The target is guanylate kinase from Ecytonucleospora hepatopenaei: MEIKEEIKENGKKEEKDTNETKSTQRALAFFGCSCSGKTTIIKHILSKYREFVFSVSYTTRKMREGEKHGIDYFFVSKKEFEEKIKEGFFVEYTFFNENYYGTPKNQGDPRHIVIYDCDKKGIECFSSKLKNIKFVYVHAGEDEILDRLKQRKNITEEEINARKKTMKESMEFAKNFKFDFIVETSKSINLTLNEVDFIISTYFL

The starting design is an 81-residue helical minibinder: MRAEAAAFRRLSRRDREEYLEIKAAIFQLWLDADDSPASRRRYQELFRALREAAASGKSIPLRSLRAEVERELERARRRRR

Folding the sequences together gives this model.
Amino acid sequence: MEIKEEIKENGKKEEKDTNETKSTQRALAFFGCSCSGKTTIIKHILSKYREFVFSVSYTTRKMREGEKHGIDYFFVSKKEFEEKIKEGFFVEYTFFNENYYGTPKNQGDPRHIVIYDCDKKGIECFSSKLKNIKFVYVHAGEDEILDRLKQRKNITEEEINARKKTMKESMEFAKNFKFDFIVETSKSINLTLNEVDFIISTYFL
Amino acid sequence: MRAEAAAFRRLSRRDREEYLEIKAAIFQLWLDADDSPASRRRYQELFRALREAAASGKSIPLRSLRAEVERELERARRRRR
């Protein structure tokens, strides 16, 4: 059994489990390049609004030094993970380097709204599988992102170039995906957070 | 910067909704545009106009800007076909 095929098929084919009609907890998924200000926005929402929880993924890999169960991942056995697969517990999962990684469909109290921090593949997966989800694109200009990256002390030229490539891919994806909300962070964080507060209070509370 | 946030907060609920819809439309226009200096200037002009319309505290500038942006977006979509 090839790992690539297993990862690809498992991650993309879980929508046929019959549990989609049973539990569609409300969710808000964020998409945007690293250093777009996405993390600041997510932290703001989580700190200000008790109705929101952050999605914590499951993994079968061993917990590393400095990681904590229920914060970085839910660390579970392979058997437990496979049982959760049979239950339709995950919106998506993959197998990589001898370990499973999976995103739960629901997180804690069903009255809570789950925040996802997604890449392109996550957005594509969630839009096809989840019903009560809204998508936010967090945009910052290239100069703003590069300036924020340079504030990291150990940033390398390879990392900068990888981020530029990711930015181009994100923009191309955004041409073909209709986000529910667009938040631009290139001018004022205070304006950005007020816009976010309006979105949350108007559409989620 | 702080003045802009305060101006946004002073808008009515309907005008804040329209502000966000206009912002999304400007962004879509930019995504559809070529990567030329003229297109980047136009994008910057539209975002500046949005902030100025919001700062005015009046609904008419927002509605006028929305109509302008939607017409431009429609024209851009026709040119791509």
């Amino acid at each position: 059994m090839e790992i690539k095929e297993e990862i690809k098929e498992n991650g993309k084919k879980e929508e046929k489990d019959t549990n989609e009609t049973k539990s569609t907890q409300r969710a808000l998924a964020f998409f945007g390049c690293s250093c777009s200000g996405k993390t600041t926005i997510i932290k703001h929402i989580l700190s200000k609004y008790r109705e929101f929880v952050f999605s914590v993924s499951y993994t079968t890999r061993k917990m590393r030094e400095g990681e904590k169960h229920g914060i970085d991942y839910f660390f579970v056995s392979k058997k437990e993970f496979e049982e959760k697969i049979k239950e339709g517990f995950f919106v998506e999962y993959t197998f990589f380097n001898e370990n499973y990684y999976g995103t739960p469909k629901n997180q804690g109290d069903p009255r809570h709204i789950v925040i996802y921090d997604c890449d392109k593949k996550g957005i594509e997966c969630f839009s096809s599988k989840l019903k009560n989800i809204k998508f936010v694109y967090v945009h910052a200009g290239e100069d703003e992102i590069l300036d924020r990256l340079k504030q990291r002390k150990n940033i390398t030229e390879e990392e900068i170039n990888a981020r530029k490539k990711t930015m181009k891919e994100s923009m191309e994806f955004a041409k073909n995906f209709k986000f529910d909300f667009i938040v631009e962070t290139s001018k004022s964080i205070n304006l950005t957070l007020n816009e976010v507060d309006f979105i949350i209070s108007t559409y989620f509370l | 910067m702080r003045a802009e946030a305060a101006a946004f907060r002073r808008l009515s609920r309907r005008d804040r909704e329209e502000y966000l819809e206009i912002k999304a439309a400007i962004f879509q226009l930019w995504l559809d545009a070529d990567d030329s200096p003229a297109s980047r200037r136009r994008y910057q002009e539209l975002f500046r106009a949005l902030r100025e319309a919001a700062a005015s505290g009046k609904s008419i500038p927002l509605r006028s800007l929305r109509a302008e942006v939607e017409r431009e977006l429609e024209r851009a979509r026709r040119r791509r076909r």

The site has two parts. The target's helical stretch from N190 to Y203, with exposed L191, F198 and I199, meets the binder's first helix and the start of its second. Farther along, the binder's second helix crosses the target's strand residues Y137, H139, I182 and E184 and reaches helical M171, A174 and K175. All structures and binding effects described here are predicted by computation, not measured in the laboratory.

## Design 1: M1W

The binder's N-terminal M1 lies against the target's loop residues K187 and S188. With tryptophan there, the design ranks lower than the start. The complex has no reliable placement, so we can only suspect that a bulky indole suits this polar loop poorly.

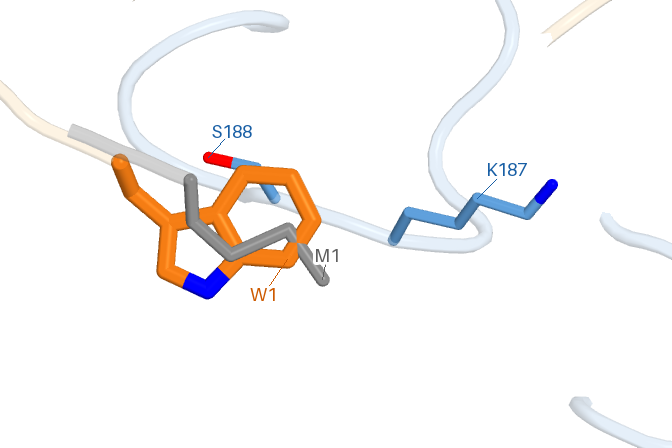
M1W beside target K187 and S188, with the old side chain gray, the new one orange and target residues blue. The close-ups each come from a single predicted structure, whose polar contacts are dashed; only those that persist from model to model count as bonds in the text.

## Design 2: L20P and L31Q

Both leucines belong to the binder's second helix, L20 touching target F198 and I199, and L31 touching M171, A174 and K175. The predicted effect is negative, and the binder's position becomes uncertain. Proline can disrupt a helix and glutamine makes a greasy contact polar, so either could be responsible.

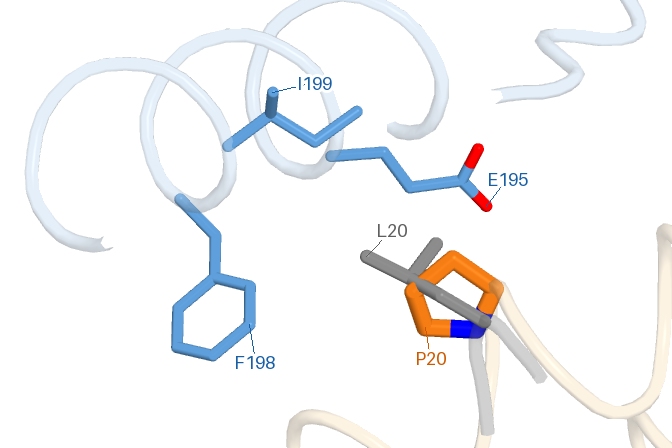
L20P near target E195, F198 and I199, with the variant superimposed on the earlier pose.

## Design 3: F27V

F27, midway along the second helix, rests on the target's Y137, H139 and I182. This design ranks far higher and becomes the current lead. Valine keeps those partners and adds E184. Nearby, binder Q28 gains a hydrogen bond to the target's K175 backbone, K23 lies closer against E195, and W30 trades M171 for G141. A smaller nonpolar side chain probably lets the helix settle better onto the strands.

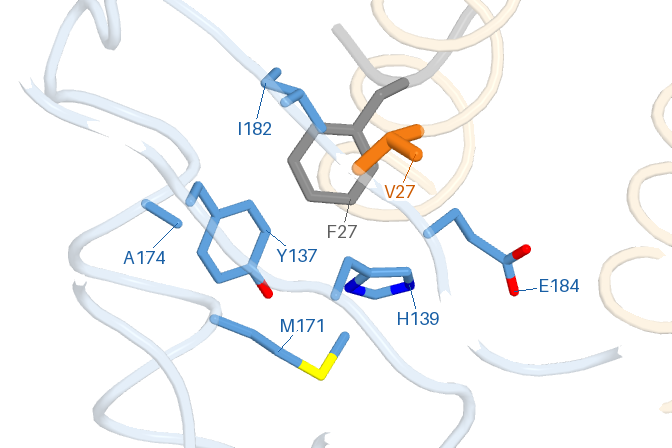
F27V among target Y137, H139, I182 and E184.

## Design 4: A5N

In the current lead, A5 of the first helix touches target N190 and N194. Asparagine has a strongly negative predicted effect. It contacts L191 instead, and binder K23 loses some of its contact with E195. The likely problem is a larger, polar group where the helices approach closely; asparagine is also a poorer helix former.

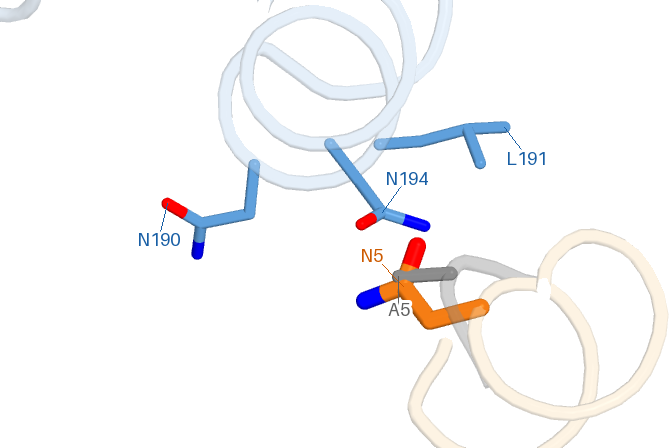
A5N with target N190, L191 and N194.

## Design 5: R2T and A24G

The binder's R2, in the N-terminal loop, touches target N190, while A24 in the second helix touches I182. The pair ranks higher, and both mutations join the current lead. T2 stays with N190, G24 only grazes I182, and the distant binder residue R80 gains a hydrogen bond to N176. Threonine may suit the start of a helix, or glycine may allow a closer approach, but their contributions cannot be separated.

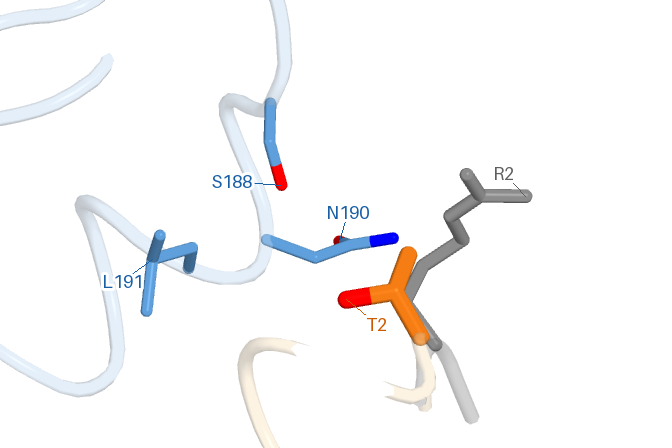
R2T near target S188, N190 and L191.

## Design 6: K23N and L31Q

Binder K23 lies along the target's E184 and E195, forming a salt bridge with the latter, and L31 covers M171, A174 and K175. Changing both sends the design far lower in the ranking. The short, neutral N23 loses the salt bridge and merely brushes the target, while Q31 retains only K175. Binder R51 picks up L191, and R80 loses its bond to N176. The missing charge pair and the reduced hydrophobic cover are both plausible causes.

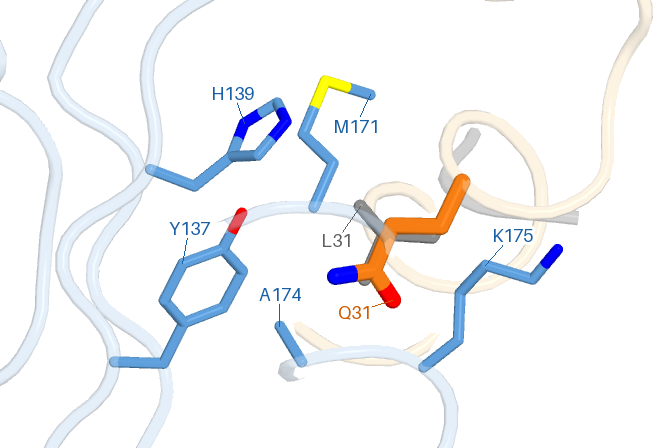
L31Q facing target M171, A174 and K175.

## Design 7: R16K and W30Y

On the second helix, R16 leans on target F198, and W30 on H139 and G141. The predicted effect is positive, so the current lead takes on both mutations. K16 keeps F198 and Y30 keeps H139. Binder Y43, in the third helix, now hydrogen-bonds to H139 and E184, and E4 reaches K187, although the R40 salt bridge to target D143 and the R80 bond to N176 disappear. Perhaps the smaller ring makes room for Y43, but neither mutation is tested alone.

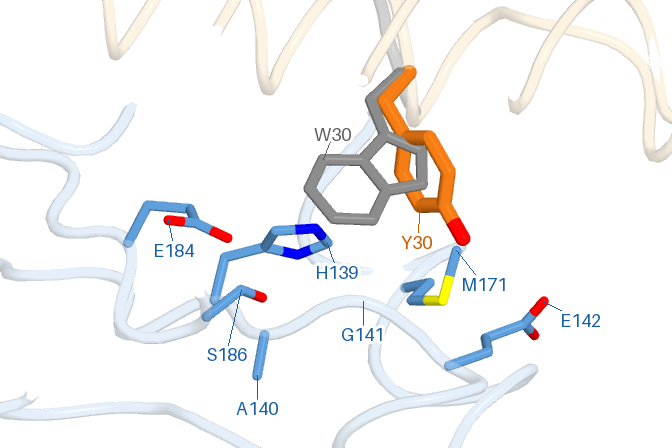
W30Y near target H139, G141 and E184.

## Design 8: A5N

A5 now sits against target N190 and L191, and asparagine is tried in this setting. The design ranks lower. N5 touches L191 and hydrogen-bonds to its backbone, but the binder's T2 loses a backbone hydrogen bond to N190, and E4 and R51 lose close contact with K187. The new bond apparently does not repay the disturbance around it.

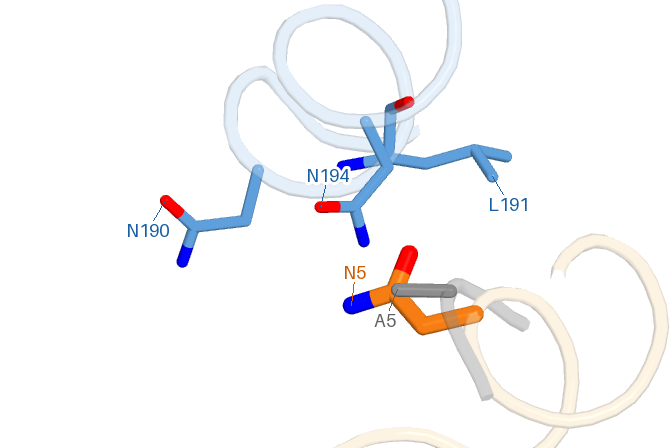
A5N beside target N190, L191 and N194.

## Design 9: A5N and R9L

Here the mutation at A5, next to target N190 and L191, is combined with one at R9, which hydrogen-bonds to N194 a helical turn later. The predicted effect is strongly negative. N5 again bonds to the L191 backbone, while L9 touches N194 but cannot hydrogen-bond through its side chain. The binder's T2 and E4 lose their hold on N190 and K187, though D35 gains a salt bridge to K168. Since A5N alone costs less, R9L seems to compound the damage.

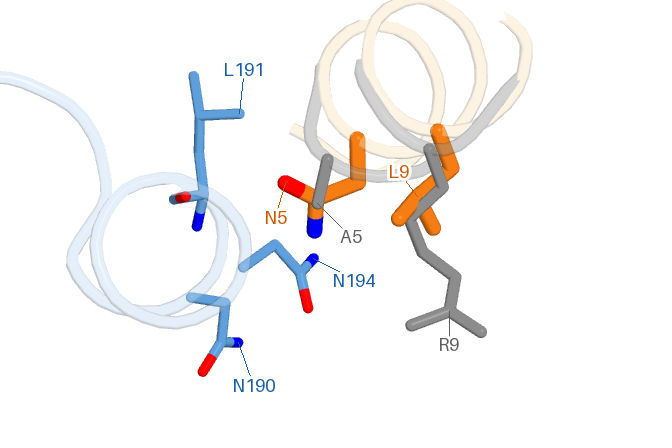
A5N and R9L opposite target N190, L191 and N194.

## Design 10: V27Q

Binder V27 nestles among the target's Y137, H139, I182 and E184. Glutamine ranks far lower, with no dependable docking arrangement. Taken with the phenylalanine comparison, this suggests a spot that prefers a compact, nonpolar side chain, where a longer amide would be awkward to bury.

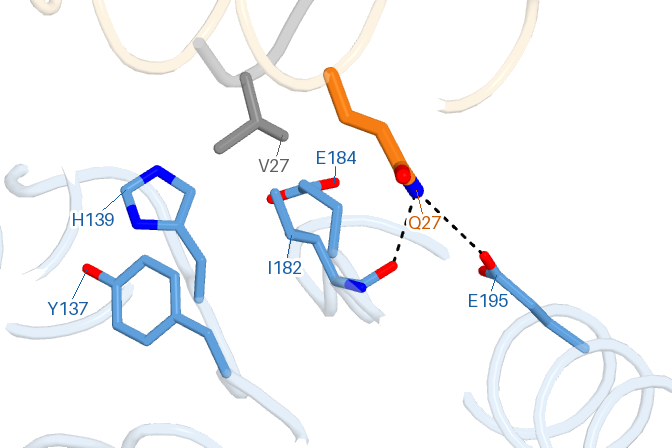
V27Q with target Y137, H139, I182 and E184.

## Design 11: E17A

E17, in the second helix, touches target F198 and hydrogen-bonds to Y203. Alanine leaves the ranking essentially unchanged and is not carried forward. It still touches F198, while binder Q28 gains contact with I182 and D35 pairs with K168. The bond to Y203 looks dispensable, or is offset by these gains.

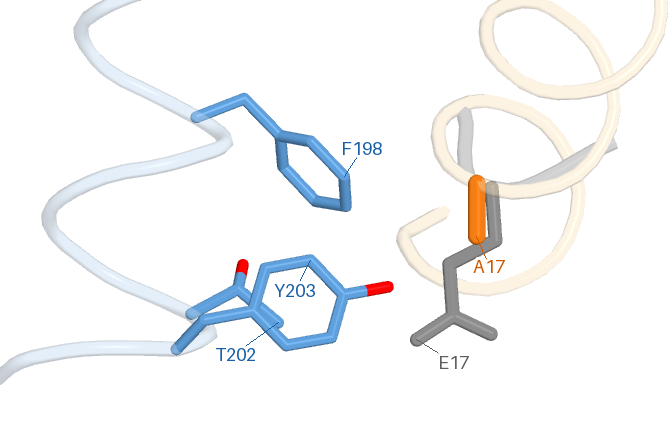
E17A near target F198, T202 and Y203.

## Design 12: F8V and L20Q

Binder F8 lies over the target's N194, E195 and F198, and L20 meets E195, F198 and I199 from the neighboring helix. Together the mutations have a large negative predicted effect, and the binder cannot be placed with confidence. Shrinking one side chain and making the other polar probably dismantles the hydrophobic cluster around F198, though the share of each is unknown.

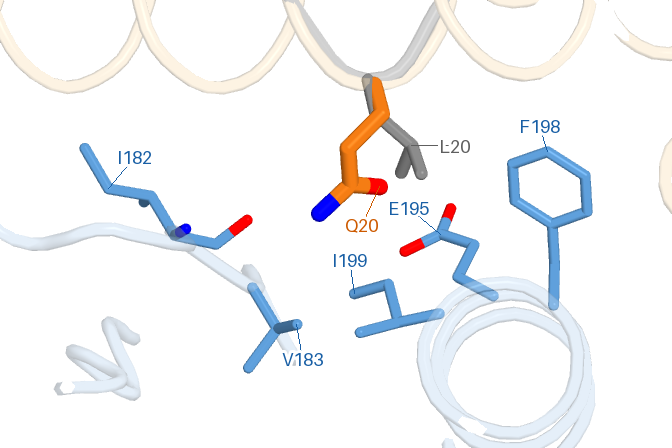
L20Q by target E195, F198 and I199, with the variant overlaid on the earlier pose.

## Design 13: D32Q

D32, late in the second helix, makes only glancing contact with target K175. The predicted effect of glutamine is neutral, and the current lead stands. Q32 lies against K175 and hydrogen-bonds to its backbone, and binder Q28 reaches I182. At this edge of the site, a new hydrogen bond may do little more than replace one to water.

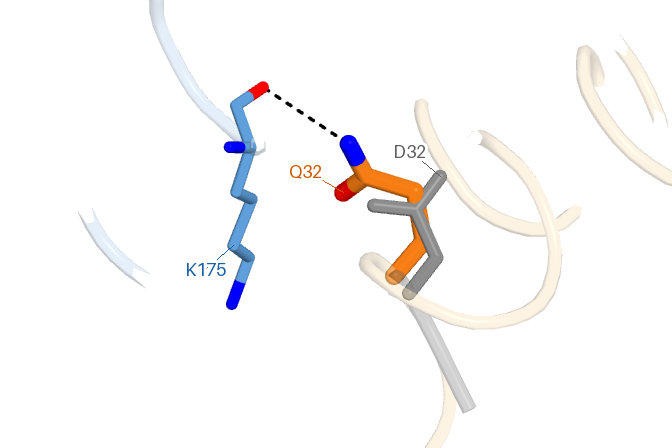
D32Q next to target K175.

## Design 14: R9L and F47R

Binder R9 hydrogen-bonds to target N194, and F47 in the third helix touches E184. This design ranks about level with the current lead, so neither mutation is kept. R47 forms salt bridges with E144 and E184, while L9 touches N194 without the hydrogen bond, and binder T2 and E4 lose their links to N190 and K187. The gains and losses may cancel, or both may be small.

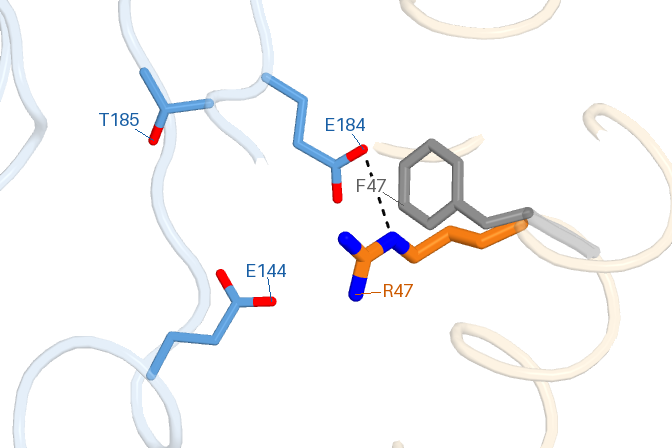
F47R near target E144, E184 and T185.

## Design 15: F8E

This time F8, the ring covering target N194, E195 and F198, is changed alone. The design ranks far lower. E8 finds no stable partner on the target, and binder T2 and E4 lose N190 and K187, despite new peripheral contacts with L191, Y203 and G141. Glutamate removes the ring from F198 and brings a negative charge near E195, both likely penalties.

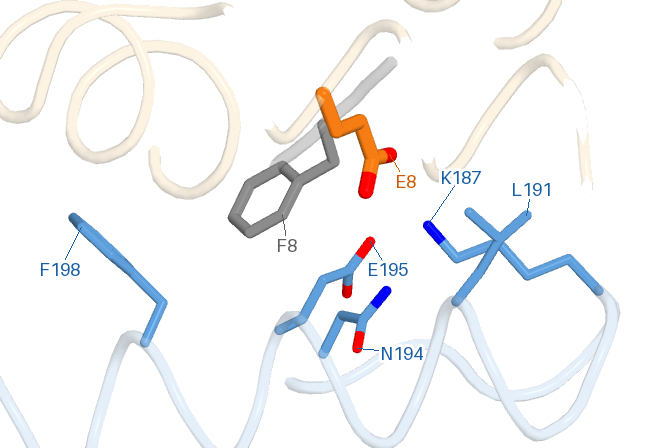
F8E facing target N194, E195 and F198.

## The final design

Design 7 is the best overall, carrying R2T, R16K, A24G, F27V and W30Y. It ranks far higher than the start, and its interface is predicted with confidence.

Its sequence is: MTAEAAAFRRLSRRDKEEYLEIKGAIVQLYLDADDSPASRRRYQELFRALREAAASGKSIPLRSLRAEVERELERARRRRR

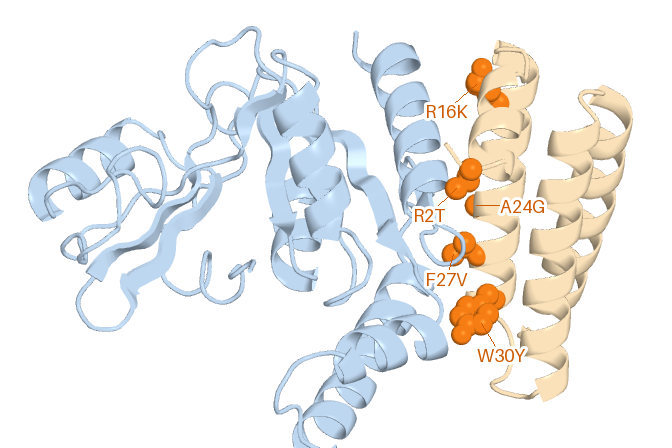
The final complex, with the target pale blue, the binder pale orange and side chains that differ from the start as orange spheres.

## What this target wants

The predictions favor a binder that covers two patches. At the target's F198 and I199, they favor aromatic F8 and hydrophobic L20, with K23 positioned to pair with E195. Over Y137, H139 and I182, they favor a small nonpolar residue at binder position 27, where valine far outranks phenylalanine and glutamine. L31 extends that cover toward M171. The evidence is direct for positions 8 and 27, whereas positions 20, 23 and 31 change only alongside other mutations.

The best-ranked arrangement also has a small alanine at position 5, and Y30 and Y43 around the target's H139. The predictions argue against tryptophan at position 1, asparagine at 5, an acid at 8, and polar or helix-breaking replacements within the hydrophobic patches. Extra hydrogen bonds and salt bridges at the rim do not by themselves promise better predicted binding.